Q: The target is a DUF4440 domain-containing protein from Actinomycetes.

Target sequence: MDTETGTRTHAADLEAIRAVVATVERSQQRKDPDAFLALFRPDAVWTTAHGKVLIGLDAISAFTRTVLPAADWSGQVTYEVAHVLFIRPDVAAVKIRQRYLAPDEESEGAPLYVMSRDDDGRWLLTAGQNTEVVES

Starting minibinder sequence: MSRKEQRKYIREEIKKRLFRNLDDLDDEEVYEEIVREVKEEFGGVEIDFIIEIYKQVLAEFFRA

Folding the sequences together gives this model.
């Protein structure tokens, strides 16, 4: 097995995956629903940290356009890719450490995203589930 | 009760009420009811502080 060739293949996909996660972070900081929603497959399935289940991009869009403008991101939110497991060359499970830090408040989430690469080479959010980290 | 303790308890009360209303996070009547109920429970706290915390909790419920 050619380790250098395999490393280059993973390196390009890892860069693309990290860019998608960075866009998730940036779109929330900017309250930009169009940027966030552009990352999804039309048939994506999504569940928030507190159990709101959203099936399909229409449901994700309605929720996003409702809640994102009303929220306050006065603290710093960050999304760090902690691990990428390639299930197939074009399908990855992506473990994220999500943090929110403000002077009087901090919280942490542990999202799992399933991402897939489409025929145009774009990595898209295919499934996502967050879990709130409590008392850690 | 310190300001940090007030924030913690107000945050908890808002989260409980939002959790029971996950399908109605954009409903103005739900917002007004939650803020009113929390203000009644924490009568010595200014309403703008409660509203600030409410919006921050919404951000938490959105983050995935």
């Amino acid at each position: 097995m050619d380790t250098e060739t395999g490393t280059r293949t993973h390196a390009a996909d890892l860069e693309a995956i990290r860019a998608v996660v960075a866009t998730v972070e940036r779109s929330q900081q900017r309250k930009d629903p169009d940027a966030f929603l552009a990352l999804f497959r039309p048939d994506a399935v999504w569940t928030t940290a507190h159990g709101k289940v959203l099936i399909g991009l229409d449901a994700i869009s309605a929720f996003t356009r409702t809640v994102l403008p009303a929220a306050d991101w006065s603290g710093q939110v960050t999304y760090e890719v902690a691990h990428v497991l390639f299930i197939r060359p074009d399908v990855a499970a992506v473990k994220i450490r999500q943090r929110y830090l403000a002077p009087d408040e901090e919280s942490e989430g542990a999202p799992l995203y399933v991402m897939s690469r489409d025929d145009d080479g774009r990595w898209l959010l295919t499934a996502g589930q967050n879990t709130e980290v409590v008392e850690s | 009760m310190s300001r940090k303790e007030q924030r913690k308890y107000i945050r908890e009360e808002i989260k409980k009420r939002l959790f029971r209303n996950l399908d109605d996070l954009d409903d103005e009547e739900v917002y007004e009811e939650i803020v009113r109920e929390v203000k009644e429970e924490f009568g010595g706290v200014e309403i703008d502080f409660i509203i600030e915390i409410y919006k921050q909790v919404l951000a938490e419920f959105f983050r995935a």

A: All structures and binding changes described here are a computational model's predictions, not experimental observations.

Q: The first step changes the binder's K to R at position 55 and L to E at position 58. What happens?

A: In the binder's third helix, K55 shares a backbone hydrogen bond with target D72, and L58 rests on target A70 and A71. Computed binding goes down, so the starting design remains the incumbent, the best so far. The model cannot place the variant reliably. A charge may suit that nonpolar alanine patch poorly, though the two changes aren't separated.

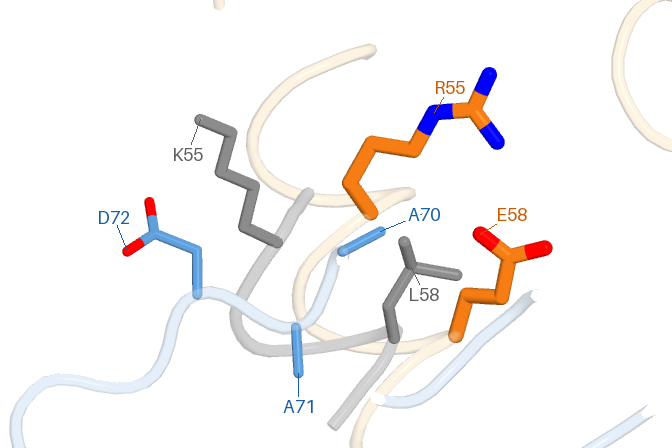
K to R at position 55 and L to E at position 58, with old side chains gray, new ones orange, and target A70, A71 and D72 blue. Here and below, any dashes link polar atoms that lie close in one sampled model; only those that persist from model to model count as bonds in the text.

Q: What about A to G at position 59?

A: A59, in the same helix, sits against target W73. The modelled interface improves greatly, and the change is kept. Glycine only grazes target A71 and W73, while binder R63 gains contact with W73. Removing the methyl group probably lets the helix settle closer.

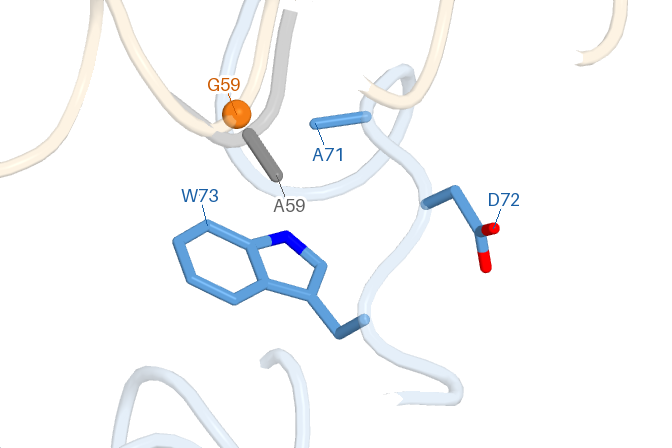
A to G at position 59, beside target A71, D72 and W73.

Q: And D to E at position 26, with K to R at position 55?

A: Binder D26 lies in a loop near target T66, and K55 touches target A71 and D72. Computed binding is about level, so the incumbent stays. E26 forms a salt bridge with target K52 as binder D23 loses its own. R55 hydrogen-bonds to target A70's backbone but approaches the target's positive K31. Gains and costs may cancel.

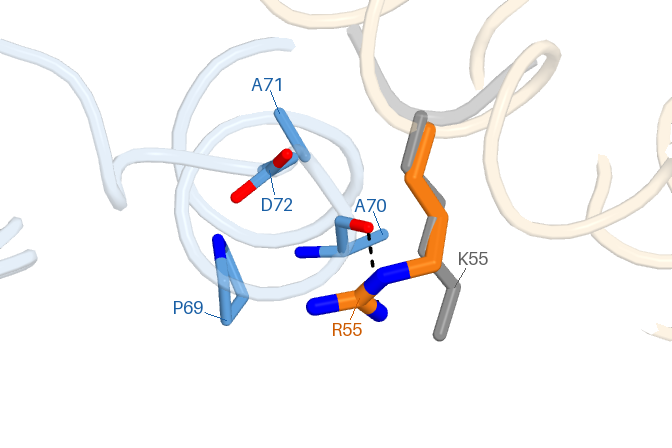
K to R at position 55, beside target P69 through D72.

Q: Next comes Y to W at position 31 and Q to H at position 56.

A: Y31, in the second helix, has no lasting target contact, while Q56 touches target D72 and E105. The pair is favored by the calculation and carried forward. W31 reaches target T66 and A70, and H56 adds packing and a hydrogen bond with target Y100. Either the larger ring or the new polar link could be responsible.

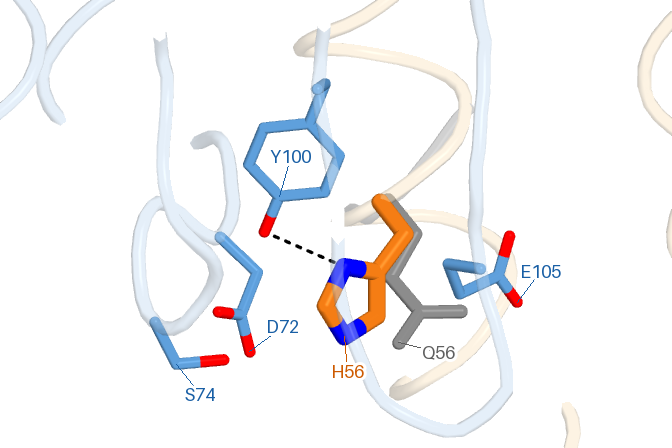
Q to H at position 56, near target D72, Y100 and E105.

Q: How does F to M at both positions 61 and 62 fare?

A: Binder F61 leans on target H50, and F62 fills a pocket formed by target Q28, F36, F63, T64, V67, L68 and W73. The modelled interface deteriorates sharply. M61 still meets H50, but M62 no longer reaches Q28 or F36. Flexible chains likely fill these spaces less well than flat rings.

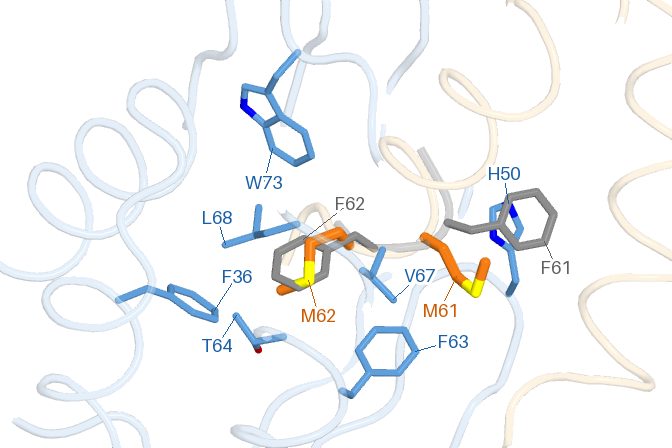
F to M at positions 61 and 62, near target F36, H50, F63 and W73.

Q: What of W to M at position 31 with G to V at position 59?

A: W31 covers target T66 and A70, and G59 skims target A71 and W73. This design is far less likely to bind, by the model, and has no dependable bound arrangement. Branched valine may crowd the close approach that glycine allows, though losing the tryptophan could also matter.

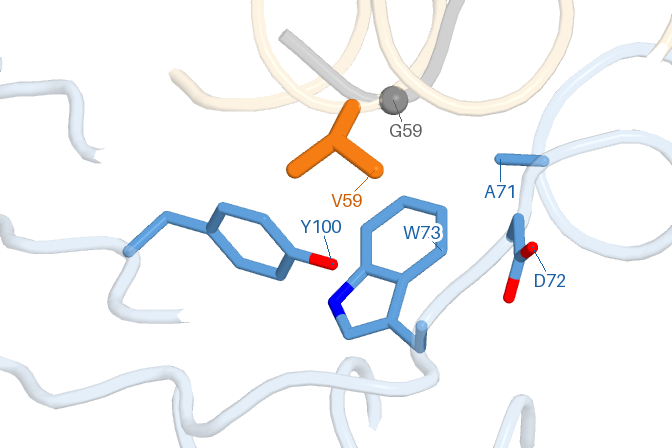
G to V at position 59, near target A71, W73 and Y100.

Q: And I to V at position 53, with R to A at position 63?

A: I53 just brushes target E105. R63, in the binder's tail, lies against target W73, Q98 and Y100 and hydrogen-bonds to target A49, S107 and N130. Computed binding goes far down. V53 makes no lasting contact, and A63 retains only the backbone bond to N130. Losing arginine's long, polar-tipped side chain is the likelier cause.

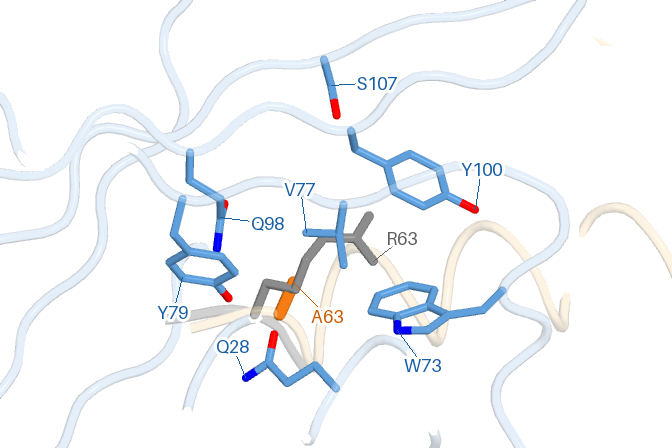
R to A at position 63, near target W73, Q98, Y100 and S107.

Q: What does G to L at position 59 do alone?

A: Glycine makes only glancing contact with target A71 and W73. Leucine is strongly disfavored by the calculation. It touches target Q28 and W73, but binder H56 stops packing against target D72, and more distant contacts shift. Bulk here probably displaces the helix, consistent with glycine outperforming alanine.

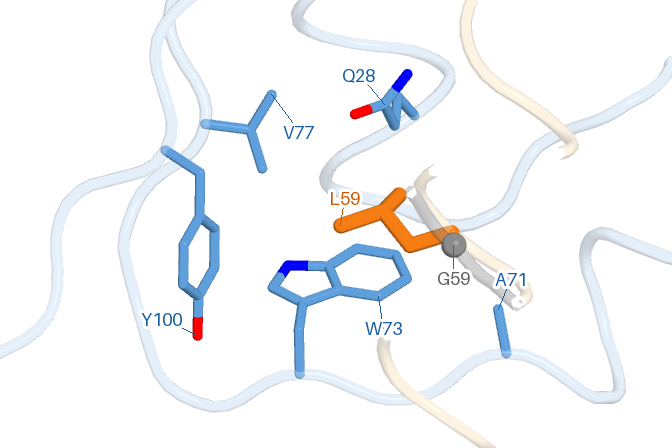
G to L at position 59, near target Q28, A71 and W73.

Q: Now take K to Y at position 15, L to M at position 22, K to R at position 55 and F to V at position 61.

A: K15 forms a salt bridge with target E132, L22 meets target G51 and K52, K55 meets target A71 and D72, and F61 engages target T48 and H50. The modelled interface deteriorates greatly. M22 and R55 keep similar footing, but Y15 trades the bridge for contact with H50, and V61 hardly reaches its neighbors. Binder R7 and R11 also lose their bridges to target E105. Lost charge pairing and thinner packing may both contribute.

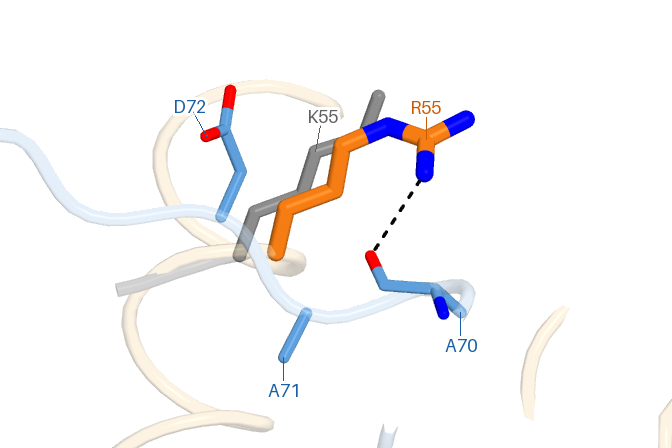
K to R at position 55, beside target A70, A71 and D72.

Q: How about R to V at position 63 by itself?

A: R63 spans target W73, Q98 and Y100 and bonds to target A49, S107 and N130. Computed binding goes down. Valine holds on to A49, W73 and Q98 but loses the rest, suggesting that a short nonpolar group does only part of arginine's job.

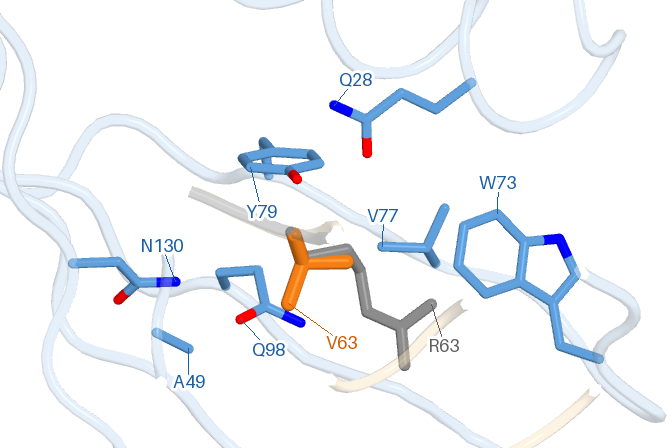
R to V at position 63, near target A49, W73, Q98 and N130.

Q: And F to M at position 62 by itself?

A: F62 occupies the largely hydrophobic pocket around target F63, L68 and W73. The variant is much less likely to bind, by the model. M62 stays in the pocket but misses target Q28 and F36. This change alone is enough for a large loss, probably because the pocket suits a broad, rigid ring.

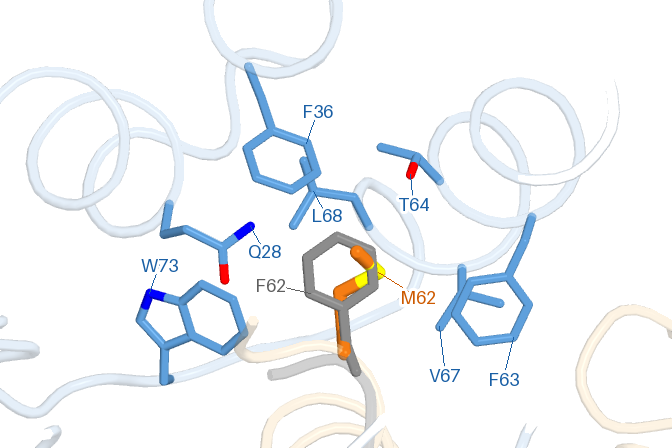
F to M at position 62, among target Q28, F36, F63, L68 and W73.

Q: What if F to M at position 62 comes with R to K at position 7, D to E at position 23 and F to L at position 61?

A: F62 sits in its pocket, R7 meets target D104 and E105, D23 grazes target K52, and F61 contacts target T48 and H50. The combination is heavily disfavored by the calculation. K7 pairs with D104, E23 makes a backbone bond with K52, and L61 loses the hydrogen bond to T48. M62 does reach target F36 here, so that contact alone apparently cannot rescue the design.

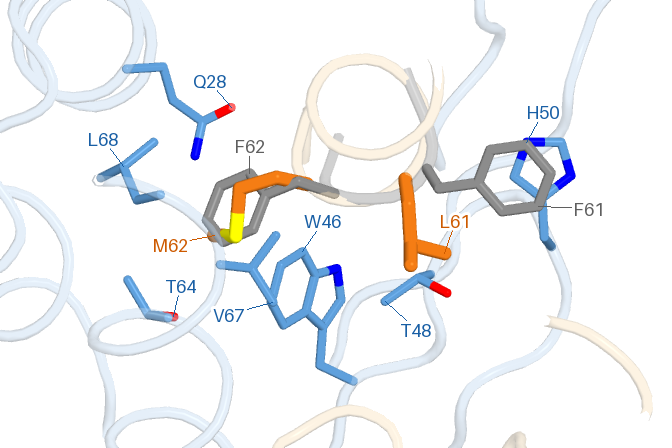
F to M at position 62 and F to L at position 61, near target W46, T48, H50 and V67.

Q: Next is D to E at position 23 with H to K at position 56.

A: D23 lightly touches target K52, while H56 nestles among target D72, Y100 and E105, hydrogen-bonding to Y100. The modelled interface deteriorates. E23 gains a backbone bond with K52, but K56 keeps only D72. Losing the link to Y100 is a plausible cause.

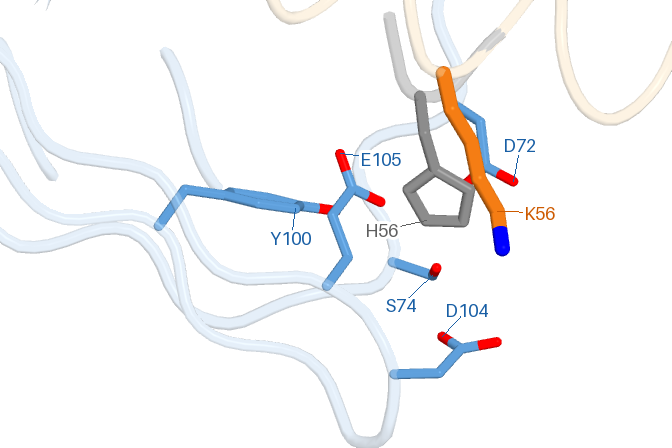
H to K at position 56, near target D72, Y100 and E105.

Q: What about F to Q at position 19 with K to R at position 55?

A: F19, in the first helix, rests on target H50, and K55 on target A71 and D72. Computed binding goes up, making this the incumbent. Q19 hydrogen-bonds to the backbone of target H50, and R55 to that of target A70. The same arginine brings no net gain alongside E26, so glutamine may matter more, but it is never tested alone.

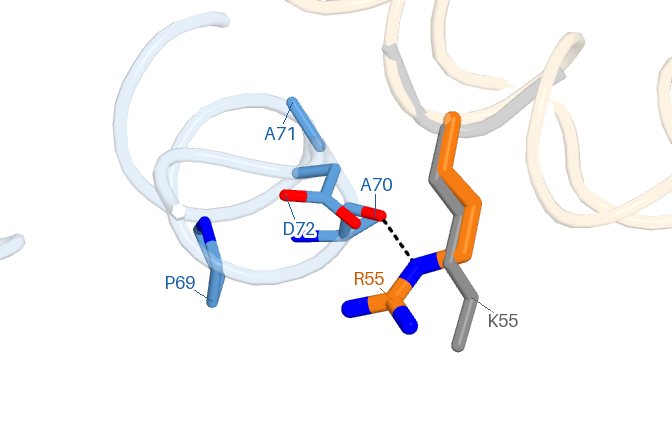
K to R at position 55, beside target P69, A70, A71 and D72.

Q: And I to H at position 53, with H to F at position 56?

A: I53 skims target E105, and H56 touches target D72, Y100 and E105. The pair is disfavored by the calculation. H53 finds no stable partner, and F56 lies against Y100 and E105 without the D72 contact or the bond to Y100. A ring with no polar atoms seems insufficient here.

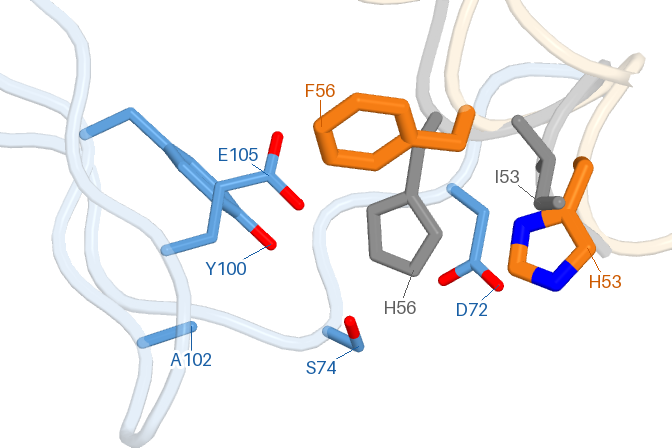
H to F at position 56 and I to H at position 53, near target D72, Y100 and E105.

Q: How about R to H at position 7, L to M at position 58, E to N at position 60 and A to F at position 64?

A: R7 meets target D104 and E105, and L58 covers target A70 and A71. E60 touches target H50 and S107, and A64 touches target W46 and T48. Computed binding goes down steeply. H7 loses contact, M58 shifts to target V67, and N60 only skims the surface. F64 reaches a hydrophobic cluster including target F36, F40 and W46, yet binder L22 lets go of target G51 and K52. The bulky end may unseat other regions, though any of these changes could contribute.

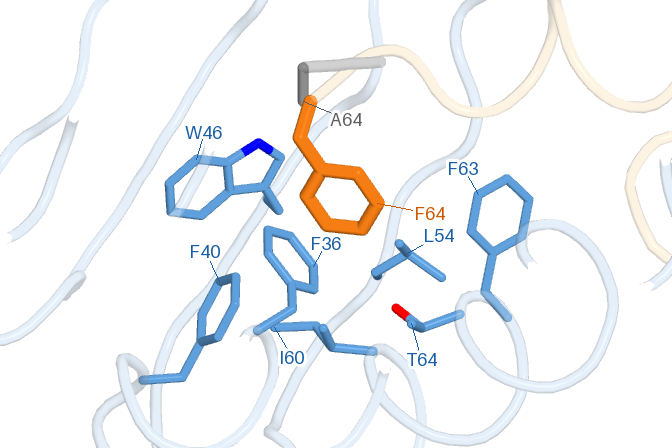
A to F at position 64, among target F36, F40, W46, L54 and I60.

Q: Now take V to I at position 35, Y to F at position 54, F to Y at position 62 and A to G at position 64.

A: V35 and Y54 have no persistent target contacts, F62 fills the pocket, and A64 rests on target W46 and T48. This design is more likely to bind, by the model, and becomes the incumbent. I35 and F54 remain off the interface. Y62 loses target Q28 and F36, as methionine can, but keeps a ring in the pocket and hydrogen-bonds to target T64. G64 adds a backbone bond to target Q98. The new bonds may help, though no single change can take the credit.

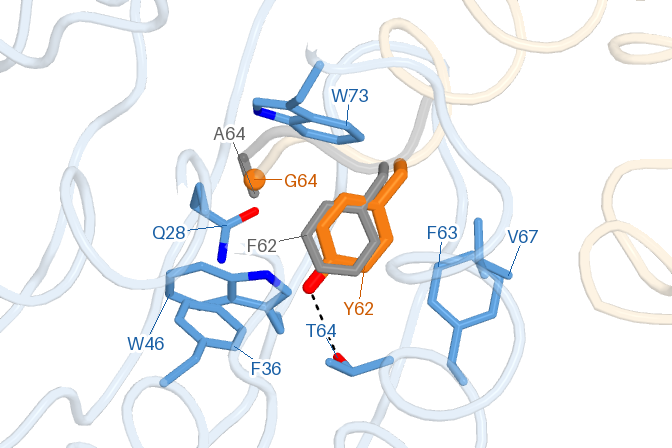
F to Y at position 62 and A to G at position 64, near target W46, F63, T64 and W73.

Q: What does H to E at position 56 do?

A: H56 now hydrogen-bonds to target D72 and Y100 and touches target E105. The calculation favors neither version, so histidine stays. E56 preserves the Y100 bond despite sitting near the negative E105. Together with the lysine and phenylalanine results, this suggests that the bond matters more than the ring.

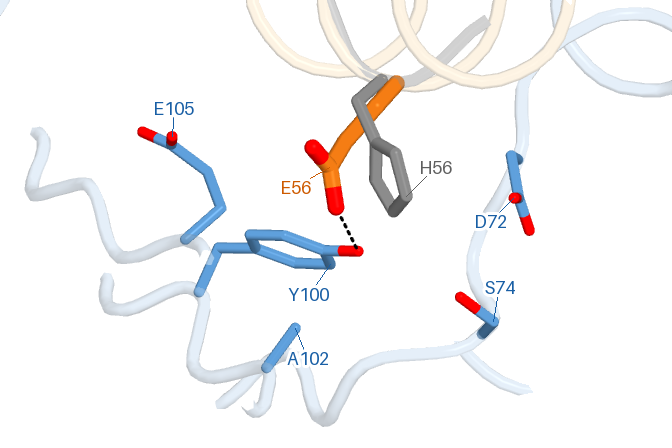
H to E at position 56, near target D72, Y100 and E105.

Q: And L to F at position 25, with E to D at position 60?

A: L25 lies against target K52 and F63, while E60 touches target S107 near the target's acidic E105 and E132. The modelled interface deteriorates. F25 keeps the same partners and D60 hydrogen-bonds to S107, so their own contacts don't explain the decline. Binder H56 does lose its bond to target Y100, which may be the cost.

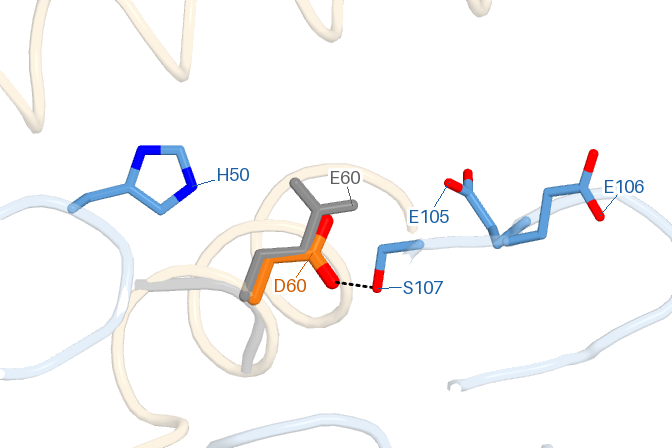
E to D at position 60, near target H50, E105 and S107.

Q: Which design comes out best overall?

A: The incumbent from step 17, whose predicted binding is far better than the starting design's. It carries Q19, W31, I35, F54, R55, H56, G59, Y62 and G64.

Its sequence is: MSRKEQRKYIREEIKKRLQRNLDDLDDEEVWEEIIREVKEEFGGVEIDFIIEIFRHVLGEFYRG

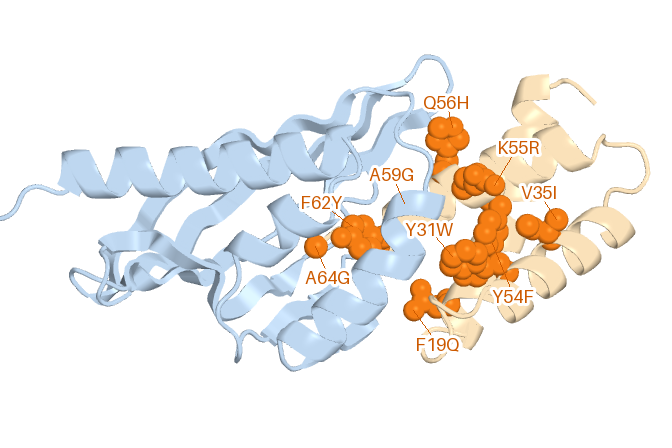
The whole final complex, with the target pale blue, the binder pale orange, and side chains that differ from the start as orange spheres.

Q: So what does this target want from a binder?

A: The predictions favor an interface centered on the binder's third helix and tail. Position 62 suits an aromatic ring, phenylalanine or tyrosine, in the pocket by target F63, L68 and W73. Position 63 suits arginine, which both packs and hydrogen-bonds, and position 59 does best as glycine. Position 56 appears to need a hydrogen-bonding partner for target Y100.

Less certainly, because the changes come in groups, the predictions favor F61 against target H50, Q19 bonding to that histidine's backbone, nonpolar L58 and W31 over target A70, and a small residue at position 64. The binder's positive R7, R11 and K15 complement the target's acidic D104, E105 and E132.

The calculations argue against bulk at position 59, methionine at 62 and short side chains at 63, and they caution against gaining local contacts at the expense of those elsewhere in the interface.